Side-chain replacements in a minibinder against a WXG100 family protein

The target is a WXG100 family type VII secretion target from Actinomycetes.

Target sequence: MAFKGMDPGEGNEVAQAVTQAGEQILEAVGDMTTVVNSVEWVGPDYDGYKEEWNSFIGGPLANLVEALQQKGKELTQHAEEQEQESNNG

Starting binder sequence: ESLTARFLRAASILVRTLESATALLAKAMPDDKEDVDNIARLTEYISRFLDRSGRLFKEASDAANQ

Predicted starting complex, target first:
Amino acid sequence: MAFKGMDPGEGNEVAQAVTQAGEQILEAVGDMTTVVNSVEWVGPDYDGYKEEWNSFIGGPLANLVEALQQKGKELTQHAEEQEQESNNG
Amino acid sequence: ESLTARFLRAASILVRTLESATALLAKAMPDDKEDVDNIARLTEYISRFLDRSGRLFKEASDAANQ
């Protein structure tokens, strides 16, 4: 029920999925970074692209992965709080 | 498998993974709209950046095969 919140089992499944998503994202970025470094870029349209790529993975992407991992941690903590309330009540 | 195909496959995995995680978080944490909205905004930025990157890779890969 949406207004009662998520049961603990559902919360743990989402937490695991979100944590795994962060890991899968980092692995995919590694594959893409290997391709970026393997391509011989020619022409002025490609100048600086490797620098843009490095800024992208070190900034917005890193921030997103960190946010996903933090939300996964919060879901696990929320699931524990729900179980404790049920046992006490 | 070509370099372009490797990049596009990895980009597809990244985008699909982000969309799935964002949808799960939106359902699981309806009271955390600010954080979910921030994740969604970053996902849009990443998707647009990867779209541009994919076009550049197709051009570079085609030129390298000449």
């Amino acid at each position: 029920m949406a207004f009662k919140g998520m049961d603990p089992g559902e919360g743990n499944e989402v937490a695991q999925a979100v944590t795994q998503a962060g890991e899968q994202i980092l692995e995919a970025v590694g594959d893409m970074t290997t391709v970026v470094n393997s391509v011989e870029w020619v022409g002025p349209d490609y100048d600086g692209y490797k620098e843009e790529w490095n800024s992208f993975i070190g900034g917005p992407l890193a921030n997103l992965v960190e946010a996903l991992q933090q939300k996964g941690k919060e879901l696990t903590q929320h699931a524990e709080e729900q179980e404790q309330e049920s046992n006490n009540g | 498998e070509s370099l372009t195909a490797r990049f596009l496959r990895a980009a597809s995995i990244l985008v699909r993974t982000l969309e799935s995680a964002t949808a799960l978080l939106a359902k699981a944490m309806p009271d955390d709209k600010e954080d979910v909205d921030n994740i969604a905004r970053l996902t849009e930025y990443i998707s647009r950046f990867l779209d541009r990157s994919g076009r550049l890779f197709k051009e570079a890969s085609d030129a390298a095969n000449q």

All structures and binding effects described here are computed rather than measured.

Trial 1. The first replacement is Glu59 to Val, in the binder's second helix, where the glutamate has no lasting contact with the target. The mutation is predicted to spare affinity. Valine makes no steady contact either, which probably explains why losing the charge matters little. The parent sequence, meaning the best design so far, remains the starting binder.

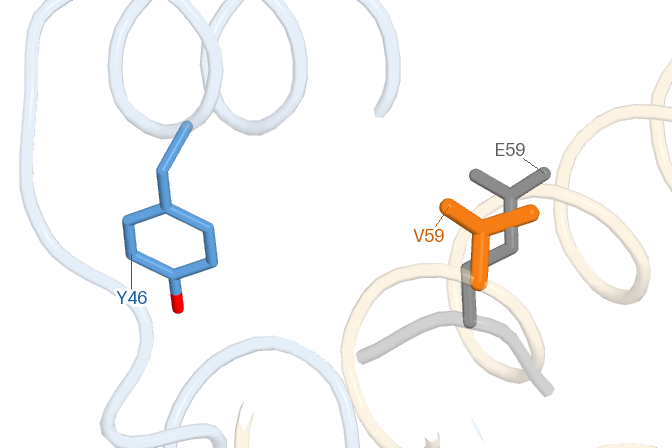
Glu59 to Val, with the old side chain in gray, the new one in orange and target Tyr46 in blue. These views use one predicted model apiece and draw its polar contacts as dashes; the description keeps to bonds found in a majority of the models.

Trial 2. Arg52 to Glu reverses the charge of a second-helix residue that forms a salt bridge with target Glu52. Bearing this replacement, the binder is expected to bind with about the same strength. The bridge disappears and nothing takes its place, suggesting that it contributes little, as is common for charge pairs exposed to water. The parent sequence keeps arginine.

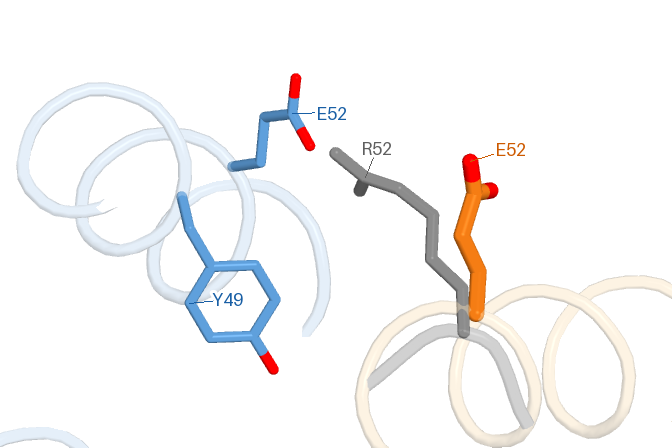
Binder Arg52 to Glu, with target Tyr49 and Glu52.

Trial 3. Leu24 to Met alters a first-helix residue that only grazes target Val14 and Ala17. The modelled interface is about as favorable as that of the parent sequence. Methionine settles against target Ala17, but contact with so small a side chain probably buries little extra surface. Leucine stays.

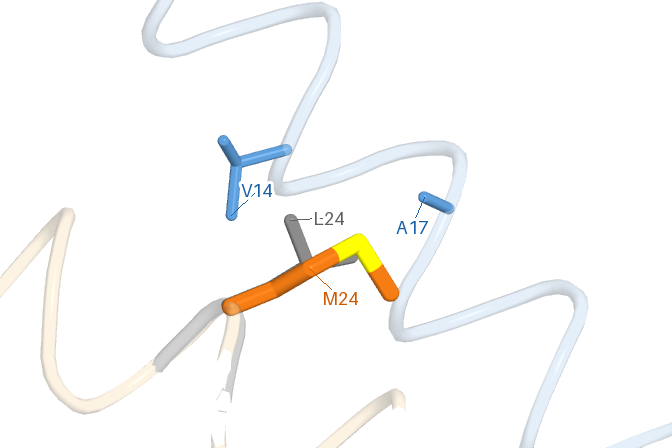
Leu24 to Met, with target Val14 and Ala17.

Trial 4. Arg52 to His returns to the binder residue that pairs with target Glu52. Relative to the parent sequence, predicted binding is essentially unchanged. Histidine, shorter and mostly uncharged, holds no steady contact with the target, again implying that the salt bridge is dispensable. The replacement is set aside.

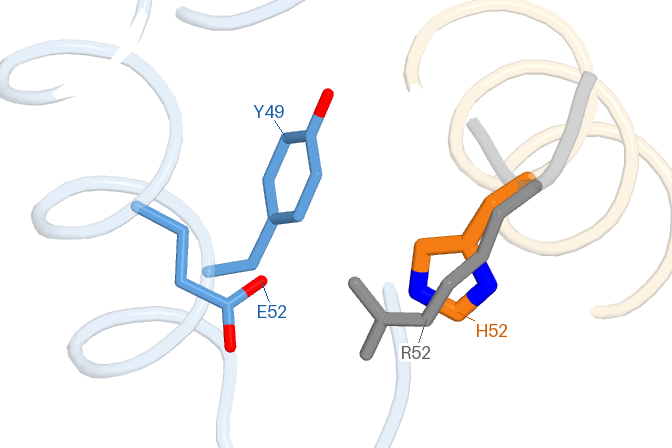
Binder Arg52 to His, with target Tyr49 and Glu52.

Trial 5. Leu56 to Met changes a second-helix residue lying against the rings of target Trp41 and Tyr49. The mutation leaves computed affinity about where it was. Methionine keeps the tyrosine contact and loses the tryptophan, so a flexible nonpolar chain seems adequate here. The parent sequence retains leucine.

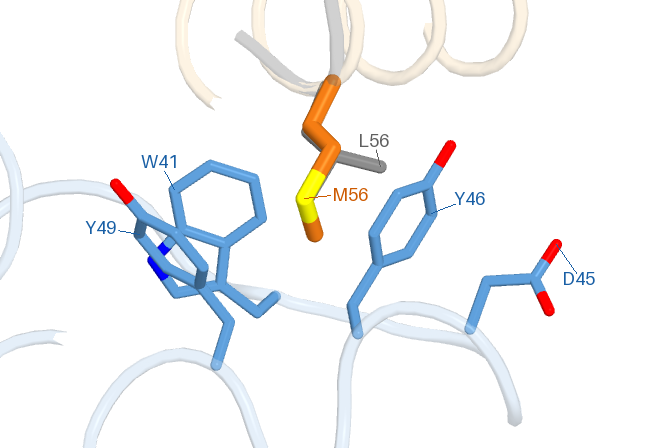
Leu56 to Met, with target Trp41, Asp45, Tyr46 and Tyr49.

Trial 6. Thr17 to Ile removes a hydroxyl group from the first helix, where threonine meets target Ala21 and Ile25. With this replacement, the binder is predicted to bind with similar strength. Isoleucine keeps both contacts and reaches target Gln24, while binder Phe57 loses touch with target Val35. Both side chains branch next to the backbone and may fill the site similarly. Threonine stays.

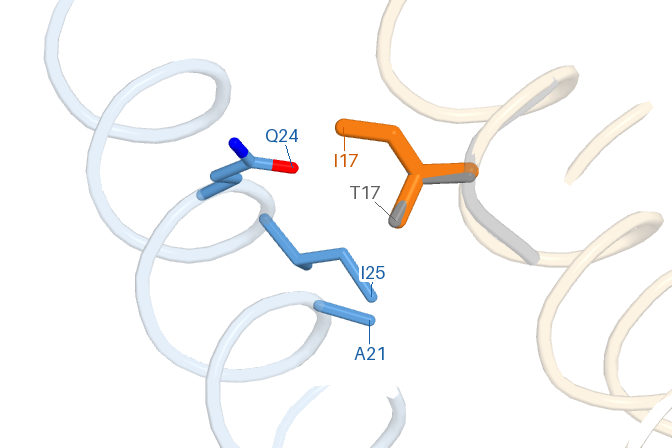
Thr17 to Ile, with target Ala21, Gln24 and Ile25.

Trial 7. Ile39 to Leu shifts the branch point of a second-helix side chain resting on target Leu64 and Ala67. The computed interface is likely on a par with that of the parent sequence. Leucine retains only target Leu64, which suggests that the site does not demand an exact shape. The replacement is not kept.

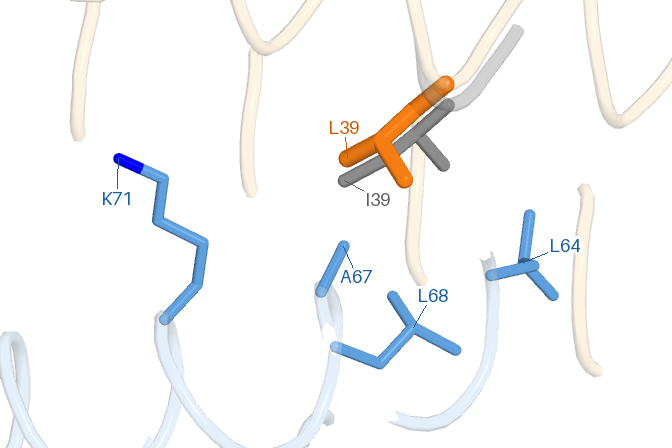
Ile39 to Leu, with target Leu64, Ala67, Leu68 and Lys71.

Trial 8. Phe7 to Val removes a first-helix ring that lies against target Met32, Val35 and Trp53. Relative to the parent sequence, predicted binding deteriorates. Valine still meets the first two but falls short of the tryptophan. Nearby, binder Leu3, Arg6 and Leu14 lose target Ser38, Val35 and Met32, respectively, although binder Ala11 gains Met32. The ring probably fills a hydrophobic space and helps seat this stretch of helix. Phenylalanine stays.

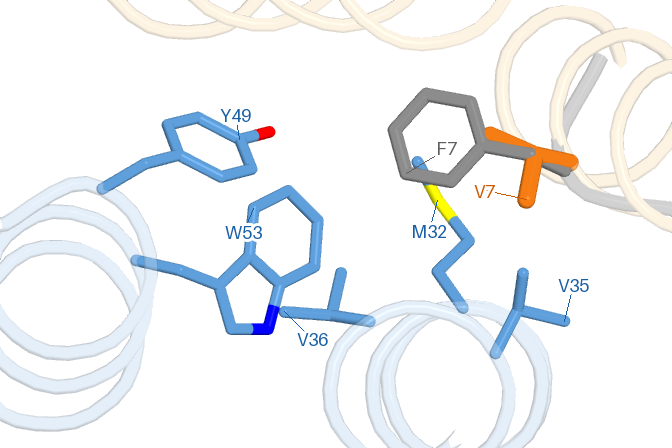
Phe7 to Val, with target Met32, Val35, Val36, Tyr49 and Trp53.

Trial 9. Phe49 to Val makes the same exchange in the second helix, where the ring touches target Glu52, Trp53 and Phe56. The mutation is predicted to spare affinity. Valine holds only target Phe56, so this ring appears less important than binder Phe7, though the contacts alone do not show why. The parent sequence is unchanged.

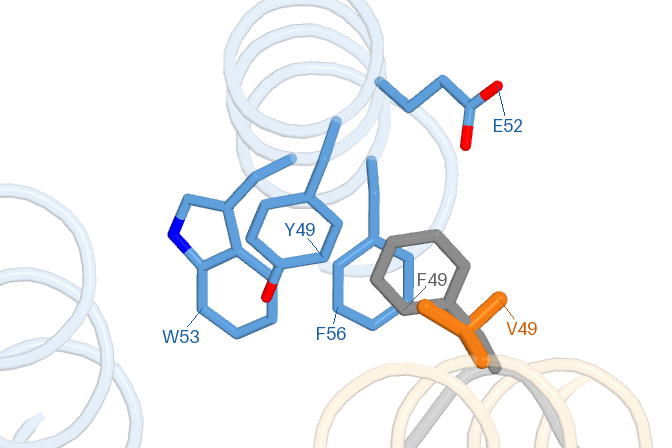
Binder Phe49 to Val, with target Tyr49, Glu52, Trp53 and Phe56.

Trial 10. Tyr45 to Glu puts a charge in place of a second-helix ring that contacts target Phe56 and Pro60. Bearing this replacement, the binder is expected to bind about as strongly as before. Glutamate keeps only the proline contact, and binder Phe7 loses target Val35. The position may be peripheral enough for the charge to remain in water. Tyrosine is retained.

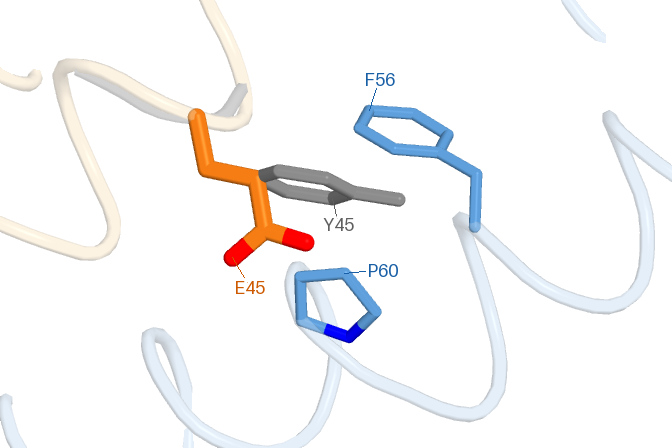
Tyr45 to Glu, with target Phe56 and Pro60.

Trial 11. Leu42 to Tyr enlarges a second-helix residue that sits against target Leu64. The modelled interface is likely equal in strength to that of the parent sequence. Tyrosine spreads across target Pro60, Asn63 and Leu64, but the added contacts may be too superficial to help. Leucine stays.

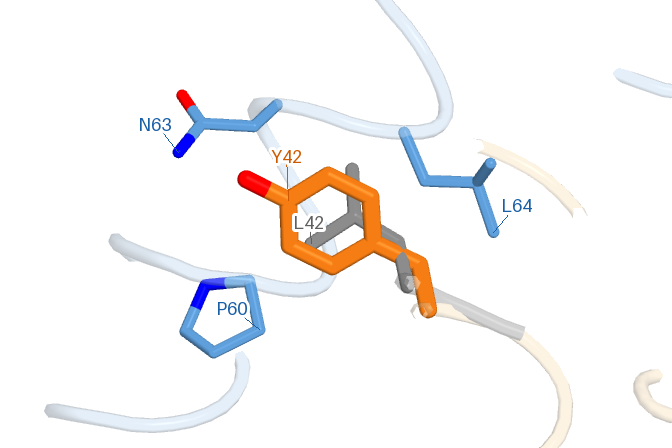
Leu42 to Tyr, with target Pro60, Asn63 and Leu64.

Trial 12. Ala10 to Asn introduces an amide into the first helix, where alanine touches target Ala28 and Met32. Relative to the parent sequence, predicted binding improves. Asparagine keeps both contacts and reaches target Asp31, forming a hydrogen bond with it. An amide is a good donor to a carboxylate, which may outweigh binder Phe7 losing target Val35 and binder Leu14 losing target Met32. Asn10 enters the parent sequence.

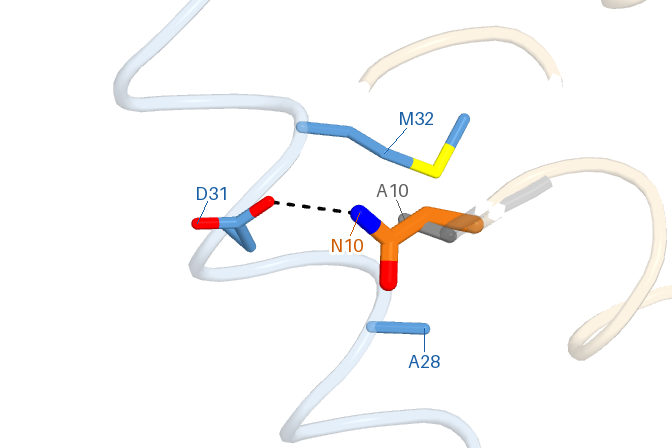
Ala10 to Asn, with target Ala28, Asp31 and Met32.

Trial 13. Ser53 to Phe replaces a small second-helix residue that touches target Tyr49 and hydrogen bonds to it. The mutation has little effect on computed affinity. Phenylalanine gives up the hydrogen bond and lies against target Tyr49 and Trp53, so aromatic packing may roughly repay the lost polar interaction. Serine stays.

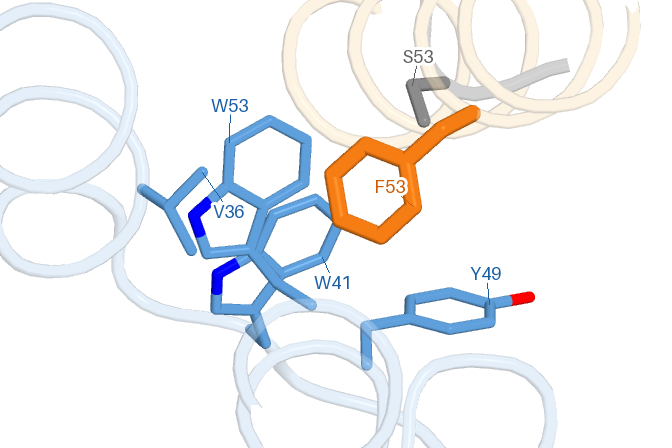
Binder Ser53 to Phe, with target Val36, Trp41, Tyr49 and Trp53.

Trial 14. Leu18 to Ala shortens a first-helix side chain in contact with target Ile25 and Leu64. Bearing this replacement, the binder is predicted to bind more strongly. Alanine only brushes those residues, while binder Ile39 moves from target Leu64 to Leu68 and binder Ile46 gains target Pro60. The benefit may therefore be indirect, arising from how the second helix settles. Ala18 is carried forward alongside Asn10.

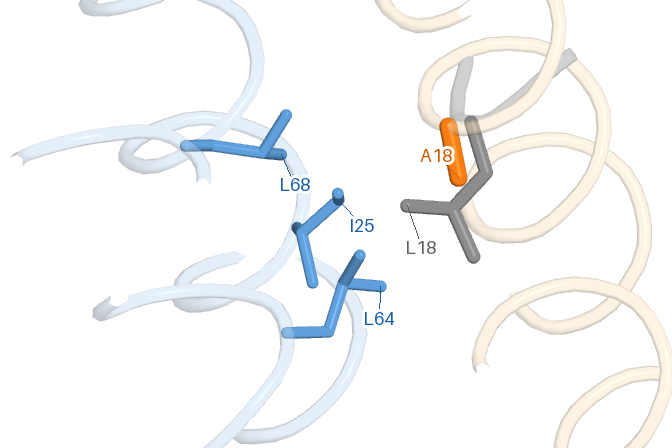
Leu18 to Ala, with target Ile25, Leu64 and Leu68.

Trial 15. Ala18 to Tyr places a large ring where alanine scarcely reaches target Ile25 and Leu64. The modelled interface is about as favorable as that of the parent sequence. Tyrosine rests on target Leu64. Binder Leu3 gains target Ser38 and binder Leu14 gains target Val29 and Leu61, while binder Ile39 and Leu50 lose target Leu68 and Met32, respectively. These shifts may offset one another, and small size alone cannot explain alanine's advantage over leucine. Alanine stays.

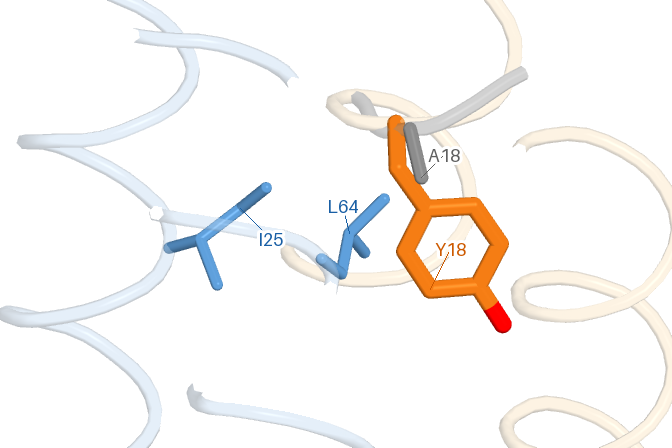
Ala18 to Tyr, with target Ile25 and Leu64.

Trial 16. Leu3 to Phe adds bulk near the start of the first helix, where leucine now touches target Val35 and Val39. Relative to the parent sequence, computed binding holds steady. Phenylalanine keeps both valines and adds target Ser38, suggesting that either hydrophobic side chain covers this patch adequately. Leucine is retained.

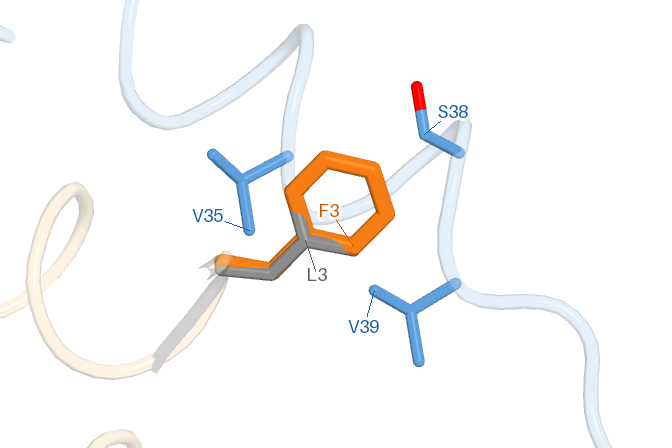
Leu3 to Phe, with target Val35, Ser38 and Val39.

Trial 17. Ile39 to Gln puts a polar group where the second helix now meets target Ala67 and Leu68. The mutation is expected to spare affinity. Glutamine makes only glancing contact with target Leu64, Ala67 and Leu68. Together with the leucine variant, this implies that close packing here contributes little. Isoleucine stays.

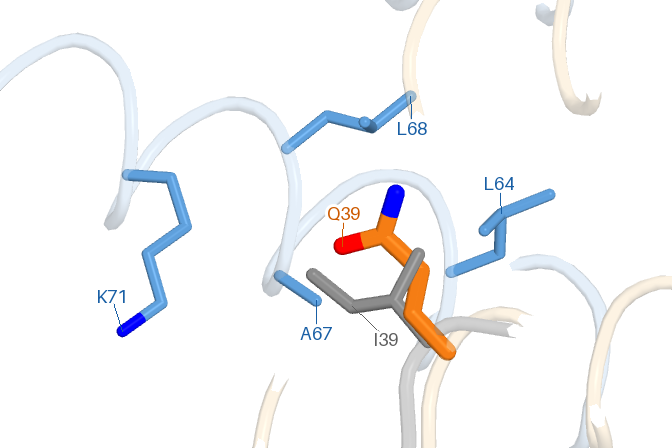
Ile39 to Gln, with target Leu64, Ala67, Leu68 and Lys71.

Trial 18. Phe57 to Val trims a residue late in the second helix, which currently touches Val39 and Trp41 in a target loop. With this replacement, the binder is predicted to bind more strongly. Valine retains only the tryptophan, but binder Ala60, Leu3 and Leu14 gain target Tyr46, Ser38 and Met32, respectively. Removing the ring may let both helices sit more snugly. Val57 joins the parent sequence.

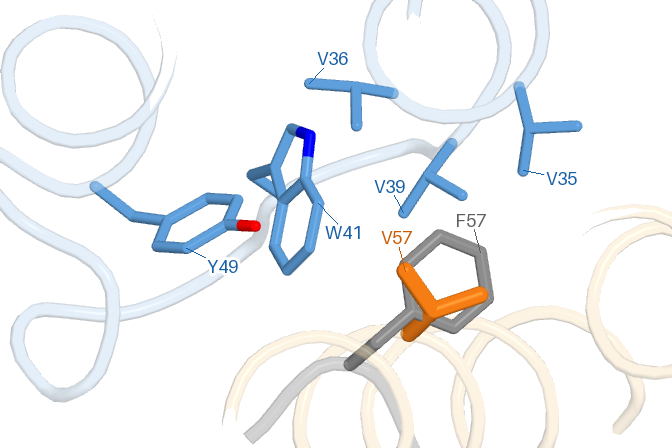
Phe57 to Val, with target Val35, Val36, Val39, Trp41 and Tyr49.

Trial 19. Arg52 to Lys exchanges one positive side chain for another at the salt bridge with target Glu52. The computed interface is likely a match for that of the parent sequence. Lysine preserves the bridge, yet fares much like glutamate and histidine, which lose it, so charge here seems unimportant. Arginine stays.

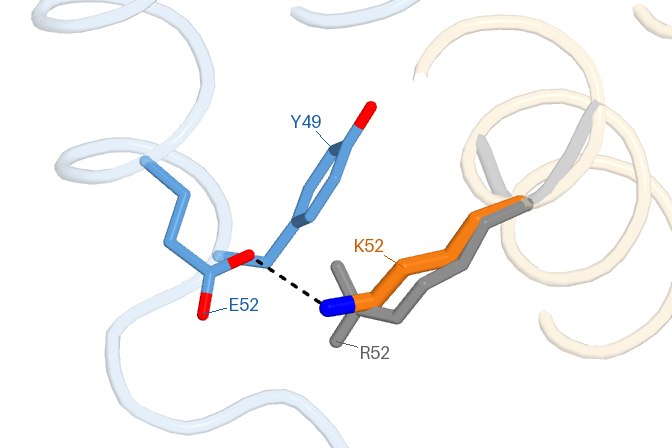
Binder Arg52 to Lys, with target Tyr49 and Glu52.

The best design overall combines Ala10 to Asn, Leu18 to Ala and Phe57 to Val. Its predicted binding is far better than that of the starting binder, and its interface is modelled with confidence.

Final binder sequence: ESLTARFLRNASILVRTAESATALLAKAMPDDKEDVDNIARLTEYISRFLDRSGRLVKEASDAANQ

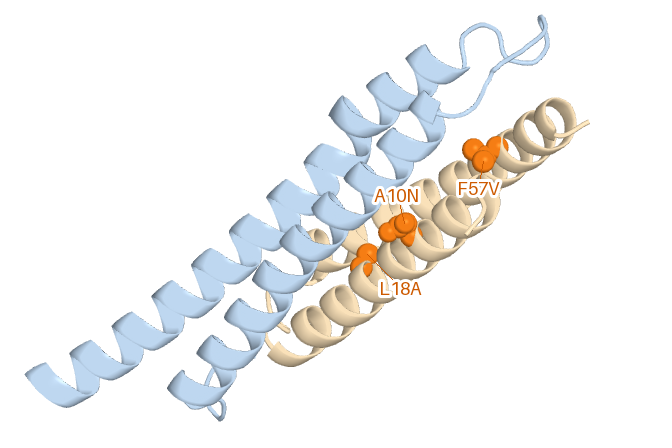
The whole final complex, with the target in pale blue, the binder in pale orange and the side chains that differ from the start as orange spheres.

For this target, the predictions favor two binder helices presenting a mostly hydrophobic face. The clearest preference is for a large ring at binder position 7, against target Met32 and Trp53, where shrinking to valine is best avoided. Binder Leu14, Ile46 and Leu50 extend that face over target Ile25, Met32, Trp53, Phe56, Leu61 and Leu64, and binder Asp32 and Asp35 pair with target Lys71, although no trial tests these positions.

At binder position 10, the predictions favor asparagine over alanine beside target Asp31. Its hydrogen bond is an uncertain explanation, since the final model shows only packing there, with binder Arg6 forming a salt bridge to that aspartate. At binder position 18, alanine is preferred to leucine, and tyrosine does about as well as alanine. At binder position 57, compact valine is preferred to phenylalanine against target Trp41.

Binder positions 3, 17, 24, 39, 42, 45, 49, 52, 53, 56 and 59 tolerate the single replacements tried, without predicted gain. Adding bulk merely to touch more of the target earns no advantage in these predictions, so each side chain is best judged together with how its neighbors settle.